# Minibinder variants against an HD phosphohydrolase

The target is a metal-dependent HD superfamily phosphohydrolase from Methylocystis, or possibly one domain of it.

Target sequence: MNTPQIKSRYWVPLQASHRAGAWEALDAAYGDFGRAYHSWRHISDLLQAFDELAALAARPELIATAIFWHDVVYRTRGSGESRRADFLNVQDSADLFQSYTLMNSADVEAVREMIMATTNHLEAKASKERYAGFSRDLDLFVDLDLSPLALPWEQFAANFQDIRFEFSWIPKEVFNAGQAAFLRNLLSHEDRLFRRPETIKMWREAALINIRHCLNNLSMGDVGAPQCP

The site combines an exposed, partly hydrophobic helix with neighboring loops rich in polar and aromatic residues. The binder, an 84-residue helical minibinder, meets it with several helices and a long loop between helices 1 and 2.

Starting binder: MELSKEEMLKAIKYILSFMASGGYFMNKPLTKEEYKERKKIFTPERLKKILKNEEYKKLFNEVLDEKAFGEDAYEYAEKVVEER

Modelled complex:
């Protein structure tokens, strides 16, 4: 889906709840050349996955808002040759959303909590029931953000390479070892991979197949096998 | 290959600091000074050998099975290595 289609289909319904300049800020971020994975493609994939599940949401407009803003700030490299702490990207993204939103304070806090939950996909829980169905909406949003793990293998593999591009300043062996560690951790906790009954049914097994496939490729290393993917 | 407890812990923490999928880093970065040191110590060739080391794999999997994320992951890694 191209950027004009994303805007007309998904953003225009949200436009009234945002200050002028919000779309331009999103487009400057997600359209940046260095955003190989954390781009409009990632946002589009989540929005389209949410189309299939929107009937499950108590407040679908809040989930869609969280999708647009959750990665708007994304830098991989911190100061001094070290990586940037992940919570800073997520916190800065929530703060940028807040600077543009015209929503009431309760809805702002709900969207902010959804965004902050992406620092801890397996364990983040609603701090309180901010509105009827908030806990289920937060679970659905977290599941949506992990849904790319369940994509067809070729797309999973392309996503891995695009993430690798964003971390190209890190030695390949370190990047691959870190990704392998993350994927092994998901396998150790596979009963927590996806939270909603609907997303478990749709995505868990497909994601586990991809995770195992990726780990197998990574164990082959440079010994004549391509990197995962 | 034989790894000292100090080298073992440095390797585990180095890889933990780069745990990410979908661009979400799960653990705090190393300090600038730590990262520079680890980058010098763990050349690509040496890291390949360490990642295949059976004691390294056993201890790291123990960390991953229990505490893969956050400050707790680093502290748990210290405990696991100290007790081995």
């Amino acid at each position: 889906m191209n950027t004009p289609q994303i805007k007309s289909r998904y953003w225009v319904p949200l436009q009234a709840s945002h200050r002028a300049g919000a779309w331009e800020a999103l487009d400057a971020a997600y359209g940046d050349f260095g955003r190989a994975y954390h781009s409009w493609r990632h946002i589009s994939d989540l929005l389209q996955a949410f189309d299939e599940l929107a009937a499950l949401a108590a407040r679908p407009e809040l989930i869609a808002t969280a999708i647009f803003w959750h990665d708007v700030v994304y830098r991989t490299r911190g100061s001094g040759e070290s990586r940037r702490a992940d919570f800073l990207n997520v916190q800065d993204s929530a703060d940028l959303f807040q600077s543009y939103t015209l929503m009431n304070s309760a809805d702002v806090e709900a969207v902010r909590e959804m965004i902050m939950a992406t620092t801890n996909h397996l364990e983040a829980k609603a701090s309180k029931e901010r509105y009827a169905g908030f806990s289920r909406d937060l679970d659905l949003f977290v599941d949506l953000d992990l849904s790319p793990l369940a994509l067809p293998w070729e797309q999973f593999a392309a996503n891995f390479q695009d993430i690798r591009f964003e971390f190209s300043w890190i030695p390949k062996e370190v990047f691959n070892a870190g990704q392998a560690a993350f994927l092994r951790n998901l396998l150790s906790h596979e009963d927590r991979l996806f939270r909603r009954p609907e997303t478990i049914k749709m995505w868990r097994e497909a994601a586990l197949i991809n995770i195992r496939h990726c780990l197998n490729n990574l164990s082959m290393g440079d010994v004549g096998a391509p990197q995962c993917p | 290959m034989e790894l000292s407890k100090e080298e073992m812990l440095k390797a585990i923490k180095y890889i933990l600091s780069f745990m990410a999928s979908g661009g979400y880093f799960m653990n705090k970065p190393l300090t600038k000074e730590e990262y520079k040191e680890r980058k010098k110590i763990f050349t690509p060739e040496r890291l390949k050998k360490i990642l295949k080391n059976e004691e390294y794999k056993k201890l790291f999997n123990e960390v991953l099975d229990e505490k893969a994320f956050g400050e707790d992951a680093y502290e748990y890694a210290e405990k696991v290595v100290e007790e081995r």

All structures and changes in binding described here are computed predictions, not measurements. Each round mutates the running best, which at first is the starting binder.

## The long loop and its flanking helices

Round 1 makes Y24R/Y35L/L64H and scores far below the running best. In the starting binder, Y24 of the long loop hydrogen bonds to target D71 and rests against target H121. Binder Y35 in helix 2 lies on target E81 and S82, while L64 in helix 4 touches target A181 and makes a backbone hydrogen bond to N185. The variant has no reliable modelled placement, so its contacts are unknown and no single mutation can be blamed.

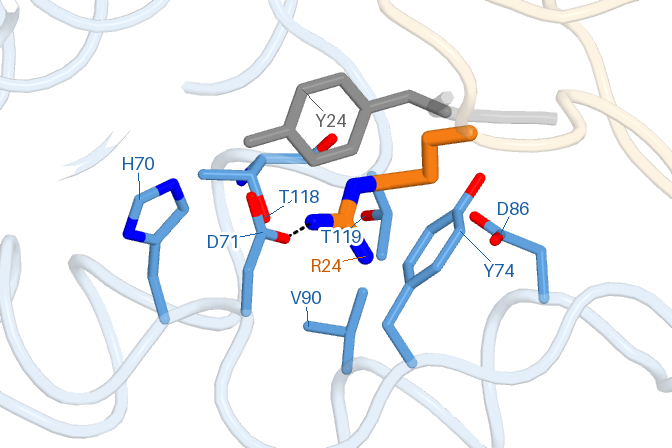
Y24R near target D71, D86 and T118, with the old side chain in gray, the new one in orange and target residues in blue. In every panel, a dashed line is a polar contact in that particular model; the description keeps to bonds found in a majority of the models.

Round 2, Y14T/A20L/P29A, brings a large predicted loss. Beforehand, binder Y14 in helix 1 covers target V174, A20 makes a backbone hydrogen bond to target Q179, and P29 sits against target R83 and A85. The new pose is uncertain. Reduced packing at 14 and 29, a more flexible loop and crowding at 20 are all possible causes.

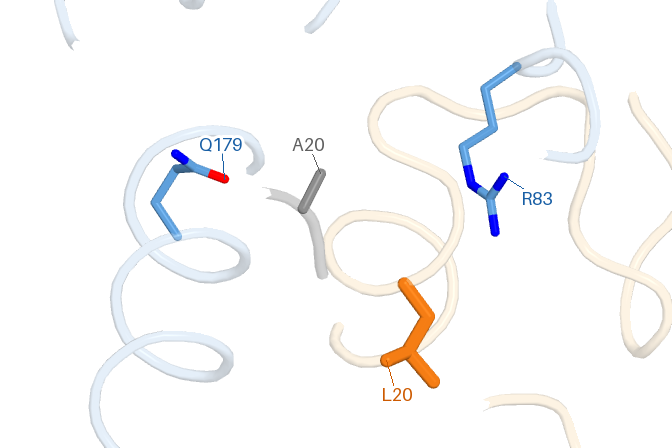
A20L laid onto the earlier design's pose, beside target R83 and Q179.

Round 3 places K32V in helix 2 and scores below the running best. The lysine has no persistent target contact at this stage, and the variant cannot be placed reliably, so contacts do not explain the result. Valine's weaker helix preference may contribute.

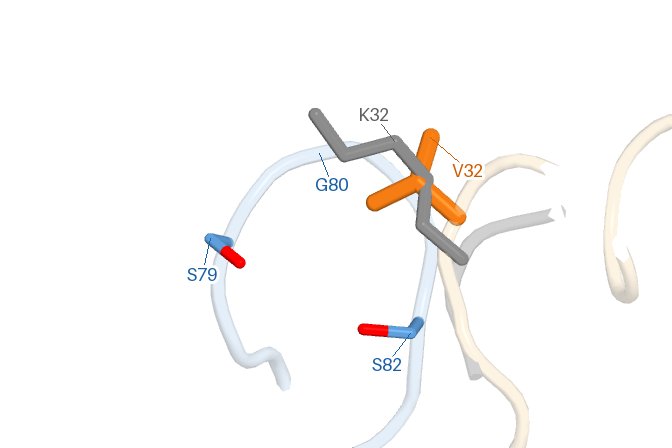
K32V with target S79, G80 and S82.

In round 4, M19Y gives a large predicted loss. Binder M19 begins the long loop and lies against A181 and F182 on the target helix. No dependable pose emerges for the tyrosine variant. A reasonable inference is that flexible methionine fits a space that a rigid, hydroxyl-bearing ring does not.

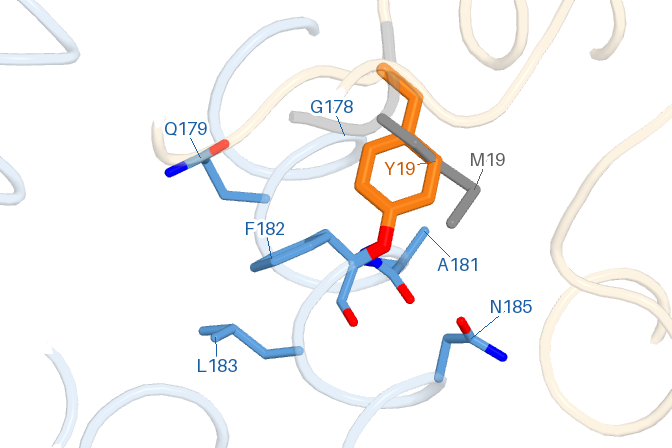
M19Y beside target A181, F182 and N185.

Round 5 combines Y14M/F18E/Y24K, which scores far below the running best. Binder Y14 and F18 both cover target V174, and F18 also reaches target R83 and I170. Glutamate at 18 would bring charge to a largely nonpolar patch, while lysine at 24 removes the ring that meets target D71 and H121. Either could be costly, but the mutations come together and the resulting pose is unresolved.

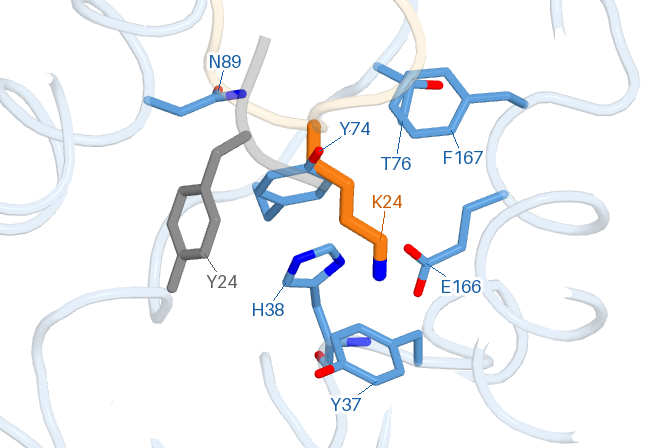
Y24K laid onto the earlier design's pose, with target Y37, H38, Y74 and F167.

Round 6 introduces A20G/Y24F/Y35I for a large predicted gain, and the variant becomes the running best. Where binder A20 makes a backbone hydrogen bond to target Q179, G20 only grazes G178, Q179 and F182. Binder F24 gives up tyrosine's hydrogen bond to target D71, keeps H121 and adds F182. Binder I35 covers target E81 and S82, as Y35 does. Elsewhere, target N185 gains contact with binder M19 while losing its bond to L64 and its contact with A68.

Glycine may let the loop settle more comfortably, and phenylalanine avoids the cost of burying a hydroxyl. The gain cannot be assigned to any one of these mutations.

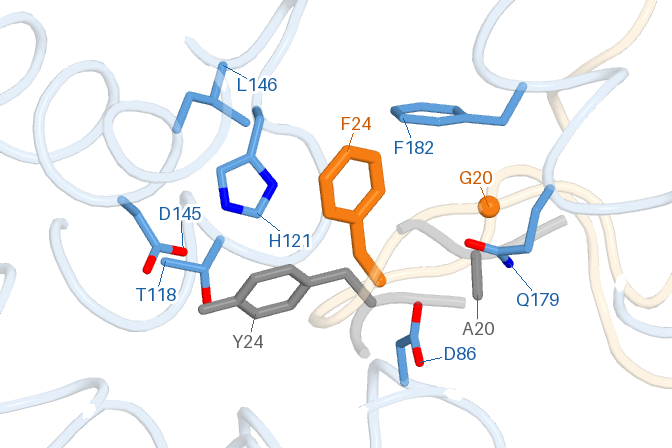
Y24F and A20G with target H121, Q179 and F182.

## Helix 4 and the target helix

Round 7, N61L, scores far below the new running best. Binder N61 in helix 4 hydrogen bonds to target R184, whereas leucine merely rests against it. An amide oxygen can accept a hydrogen bond from arginine and a hydrocarbon side chain cannot, which plausibly accounts for the loss in this design.

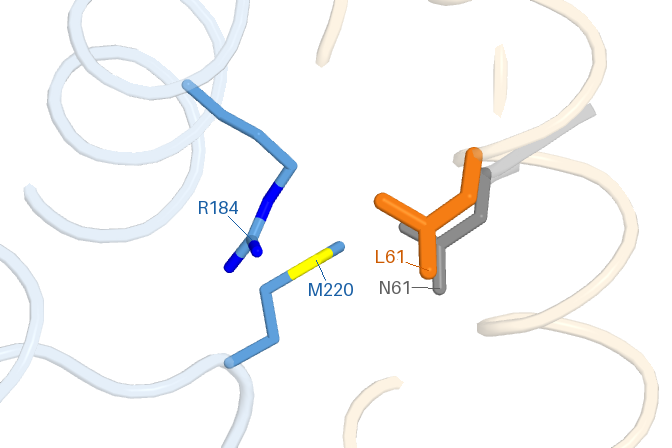
N61L with target R184 and M220.

## The long loop near target D86 and H121

With F24H, round 8 yields a predicted gain, and the histidine is carried forward. Binder F24 leans on target H121 and F182. H24 instead nestles against target D86, T118 and H121, hydrogen bonding to D86 and to the backbone of T118. Imidazole keeps a flat ring while adding polar nitrogens, which appears to suit this pocket better than a purely nonpolar ring.

Other contacts shift too. Binder F18 gains a backbone hydrogen bond to target Q179, and K32 reaches target G80. The bonds from binder F25 to target D86 and from N61 to target R184 disappear, as does the contact of F69 with target N185. The N61 bond is therefore not required in every favorable pose.

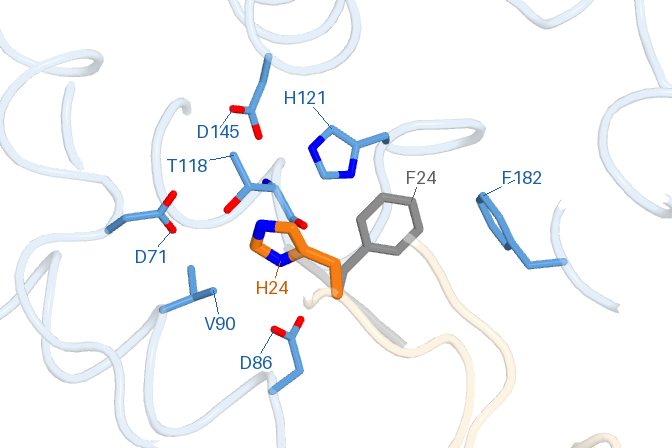
F24H among target D86, T118, H121 and F182.

Round 9 applies F18H/G20M/H24K, and the predicted loss is large. Binder H18 stays on target I170 and V174 but loses R83 and the backbone bond to Q179. In the running best, G20 also has a backbone bond to target Q179, which M20 replaces with packing against R83, Q179 and F182. Binder K24 is out of the D86 pocket and only brushes target N185 and H189, and L30 loses its bond to target S82. The loop appears displaced, perhaps by bulk at 20, by loss of the ring at 24, or by the combination.

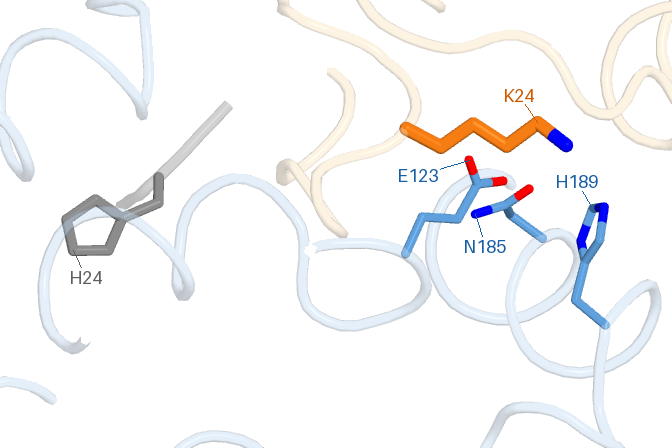
H24K with the old binder laid onto the new pose, near target E123, N185 and H189.

## The edge beyond helix 4

Round 10 makes K67L and scores far below the running best. Binder K67 lies in the loop after helix 4 without a lasting target contact, and the variant's placement is uncertain. The contacts offer no explanation, although exchanging a charge for a hydrophobic group could affect the binder's own conformation.

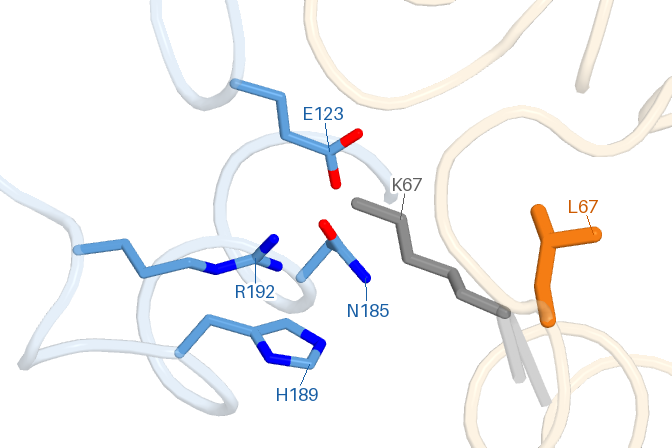
K67L laid onto the earlier design's pose, near target N185, H189 and R192.

## The long loop and helix 2

Round 11, H24F/M26S/I35Y, scores below the running best. Binder F24 returns to target H121 and F182 without histidine's hydrogen bonds, and the short S26 loses methionine's contact with target F182. Binder Y35 touches target S82 and W169 in place of E81 and S82, while the salt bridge from binder K39 to target E81 disappears. Binder D65 gains a hydrogen bond to target S188. Round 8 suggests that H24F contributes to the loss, but the effects of the other mutations remain open.

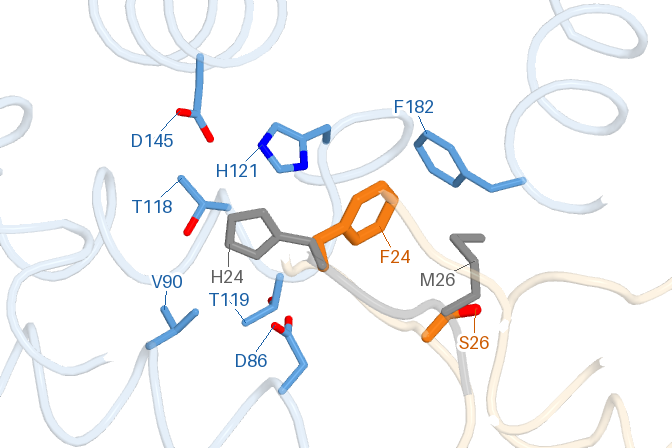
H24F and M26S with target D86, T118, H121 and F182.

In round 12, G20L/L30N/I35N produces a large predicted loss. Binder L20 presses against target F167, F175 and Q179 in place of glycine's backbone bond. N30 loses the backbone bond that L30 makes to target S82, and N35 only skims S82, where isoleucine covers both E81 and S82. Binder H24 gains a bond to target D71 but loses the one to T118. New packing at 20 thus accompanies a rearranged loop and sparser contact around target S82, either of which may matter.

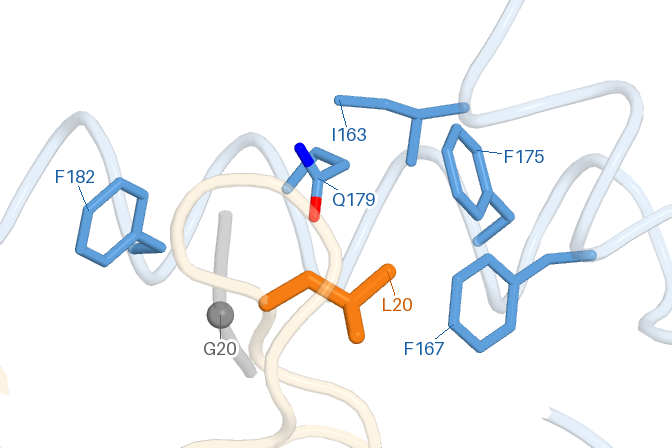
G20L among target F167, F175 and Q179.

Round 13 tries L30Q/K39R/L64M, which scores far below the running best. Before mutation, binder L30 has its backbone bond to target S82, and K39 in helix 2 forms a salt bridge with target E81 while touching P171. Binder L64 has only glancing contact with target A181 and N185. Arginine preserves the charge and methionine the hydrophobic character, and without a trustworthy new pose the loss is unexplained.

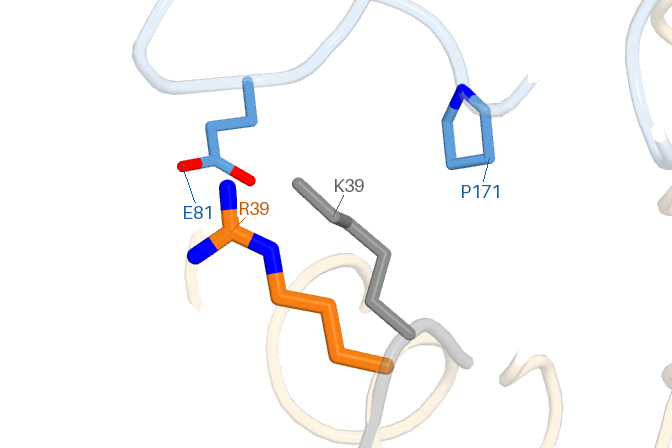
K39R laid onto the earlier design's pose, beside target E81 and P171.

## The target helix and the loop's glycine turn

Round 14 changes helix 1 with I15Q, a large predicted loss. Binder I15 sits on target V174 and A177, a small nonpolar patch. The variant has no well-defined placement. Glutamine's polar amide is probably a poor match for that surface, though it might also disturb the binder's own packing.

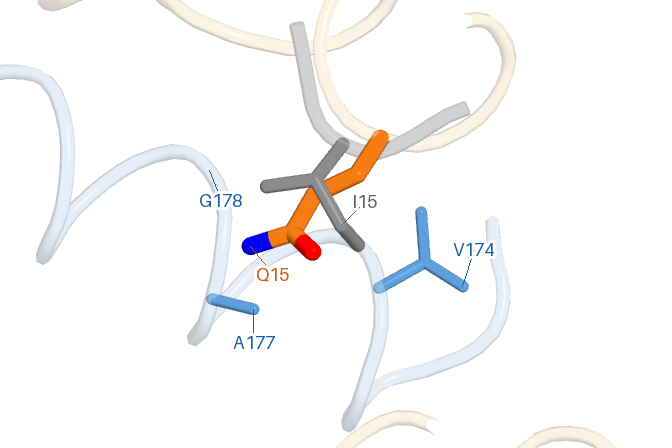
I15Q with target V174, A177 and G178.

Round 15, G23F/P44H/F60D, scores far below the running best. Binder G23 makes a backbone hydrogen bond to target Y74, P44 in helix 3 touches target E173, and F60 in helix 4 covers target A181. The new arrangement is uncertain. A ring at 23 could crowd the turn, and aspartate at 60 would put charge at a nonpolar contact, but neither effect is tested alone.

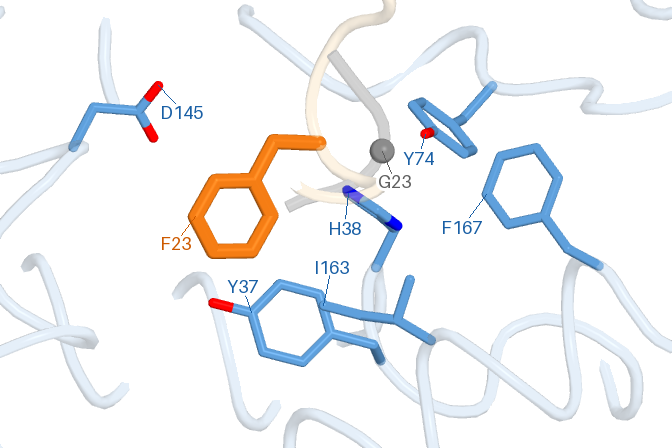
G23F with target Y37, H38, Y74 and F167.

## The whole interface

The overall best is the round 8 design. It differs from the starting binder by A20G/Y24H/Y35I, scores far above it and has a confidently predicted interface.

Final binder: MELSKEEMLKAIKYILSFMGSGGHFMNKPLTKEEIKERKKIFTPERLKKILKNEEYKKLFNEVLDEKAFGEDAYEYAEKVVEER

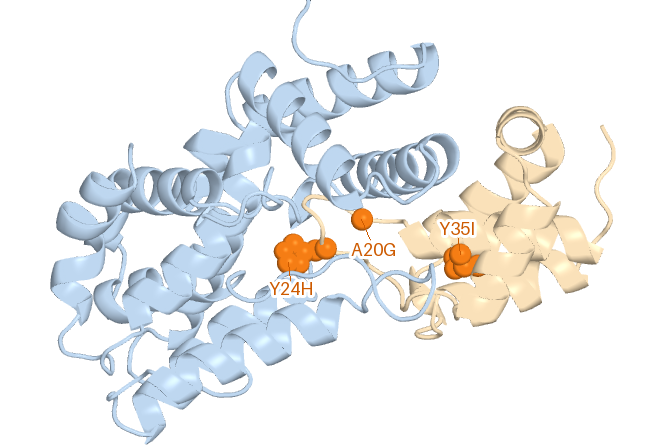
The final complex, with the target in pale blue, the binder in pale orange and side chains that differ from the start as orange spheres.

The predictions favor a binder whose long loop carries the center of the interface. The clearest preference is at binder position 24, where histidine hydrogen bonds to target D86 and T118 and scores above phenylalanine. The best design has glycines at 20, 22 and 23, making backbone bonds to target Q179, H38 and Y74.

Around that loop, the predictions favor nonpolar side chains, especially binder I15 on target V174 and A177 and flexible M19 on target A181 and F182. Binder F18, F25, M26 and F60 add packing, while L30, I35 and positively charged K39 hold target E81 and S82, although none of these is tested alone.

The single mutations to avoid are I15Q, M19Y, K32V, N61L and K67L, the last three cautioning against making polar edge positions hydrophobic. Bulk at 20 or 23, long cationic side chains at 24, and polar replacements at 18, 30 or 60 also look unfavorable, though that evidence comes only from combined mutations.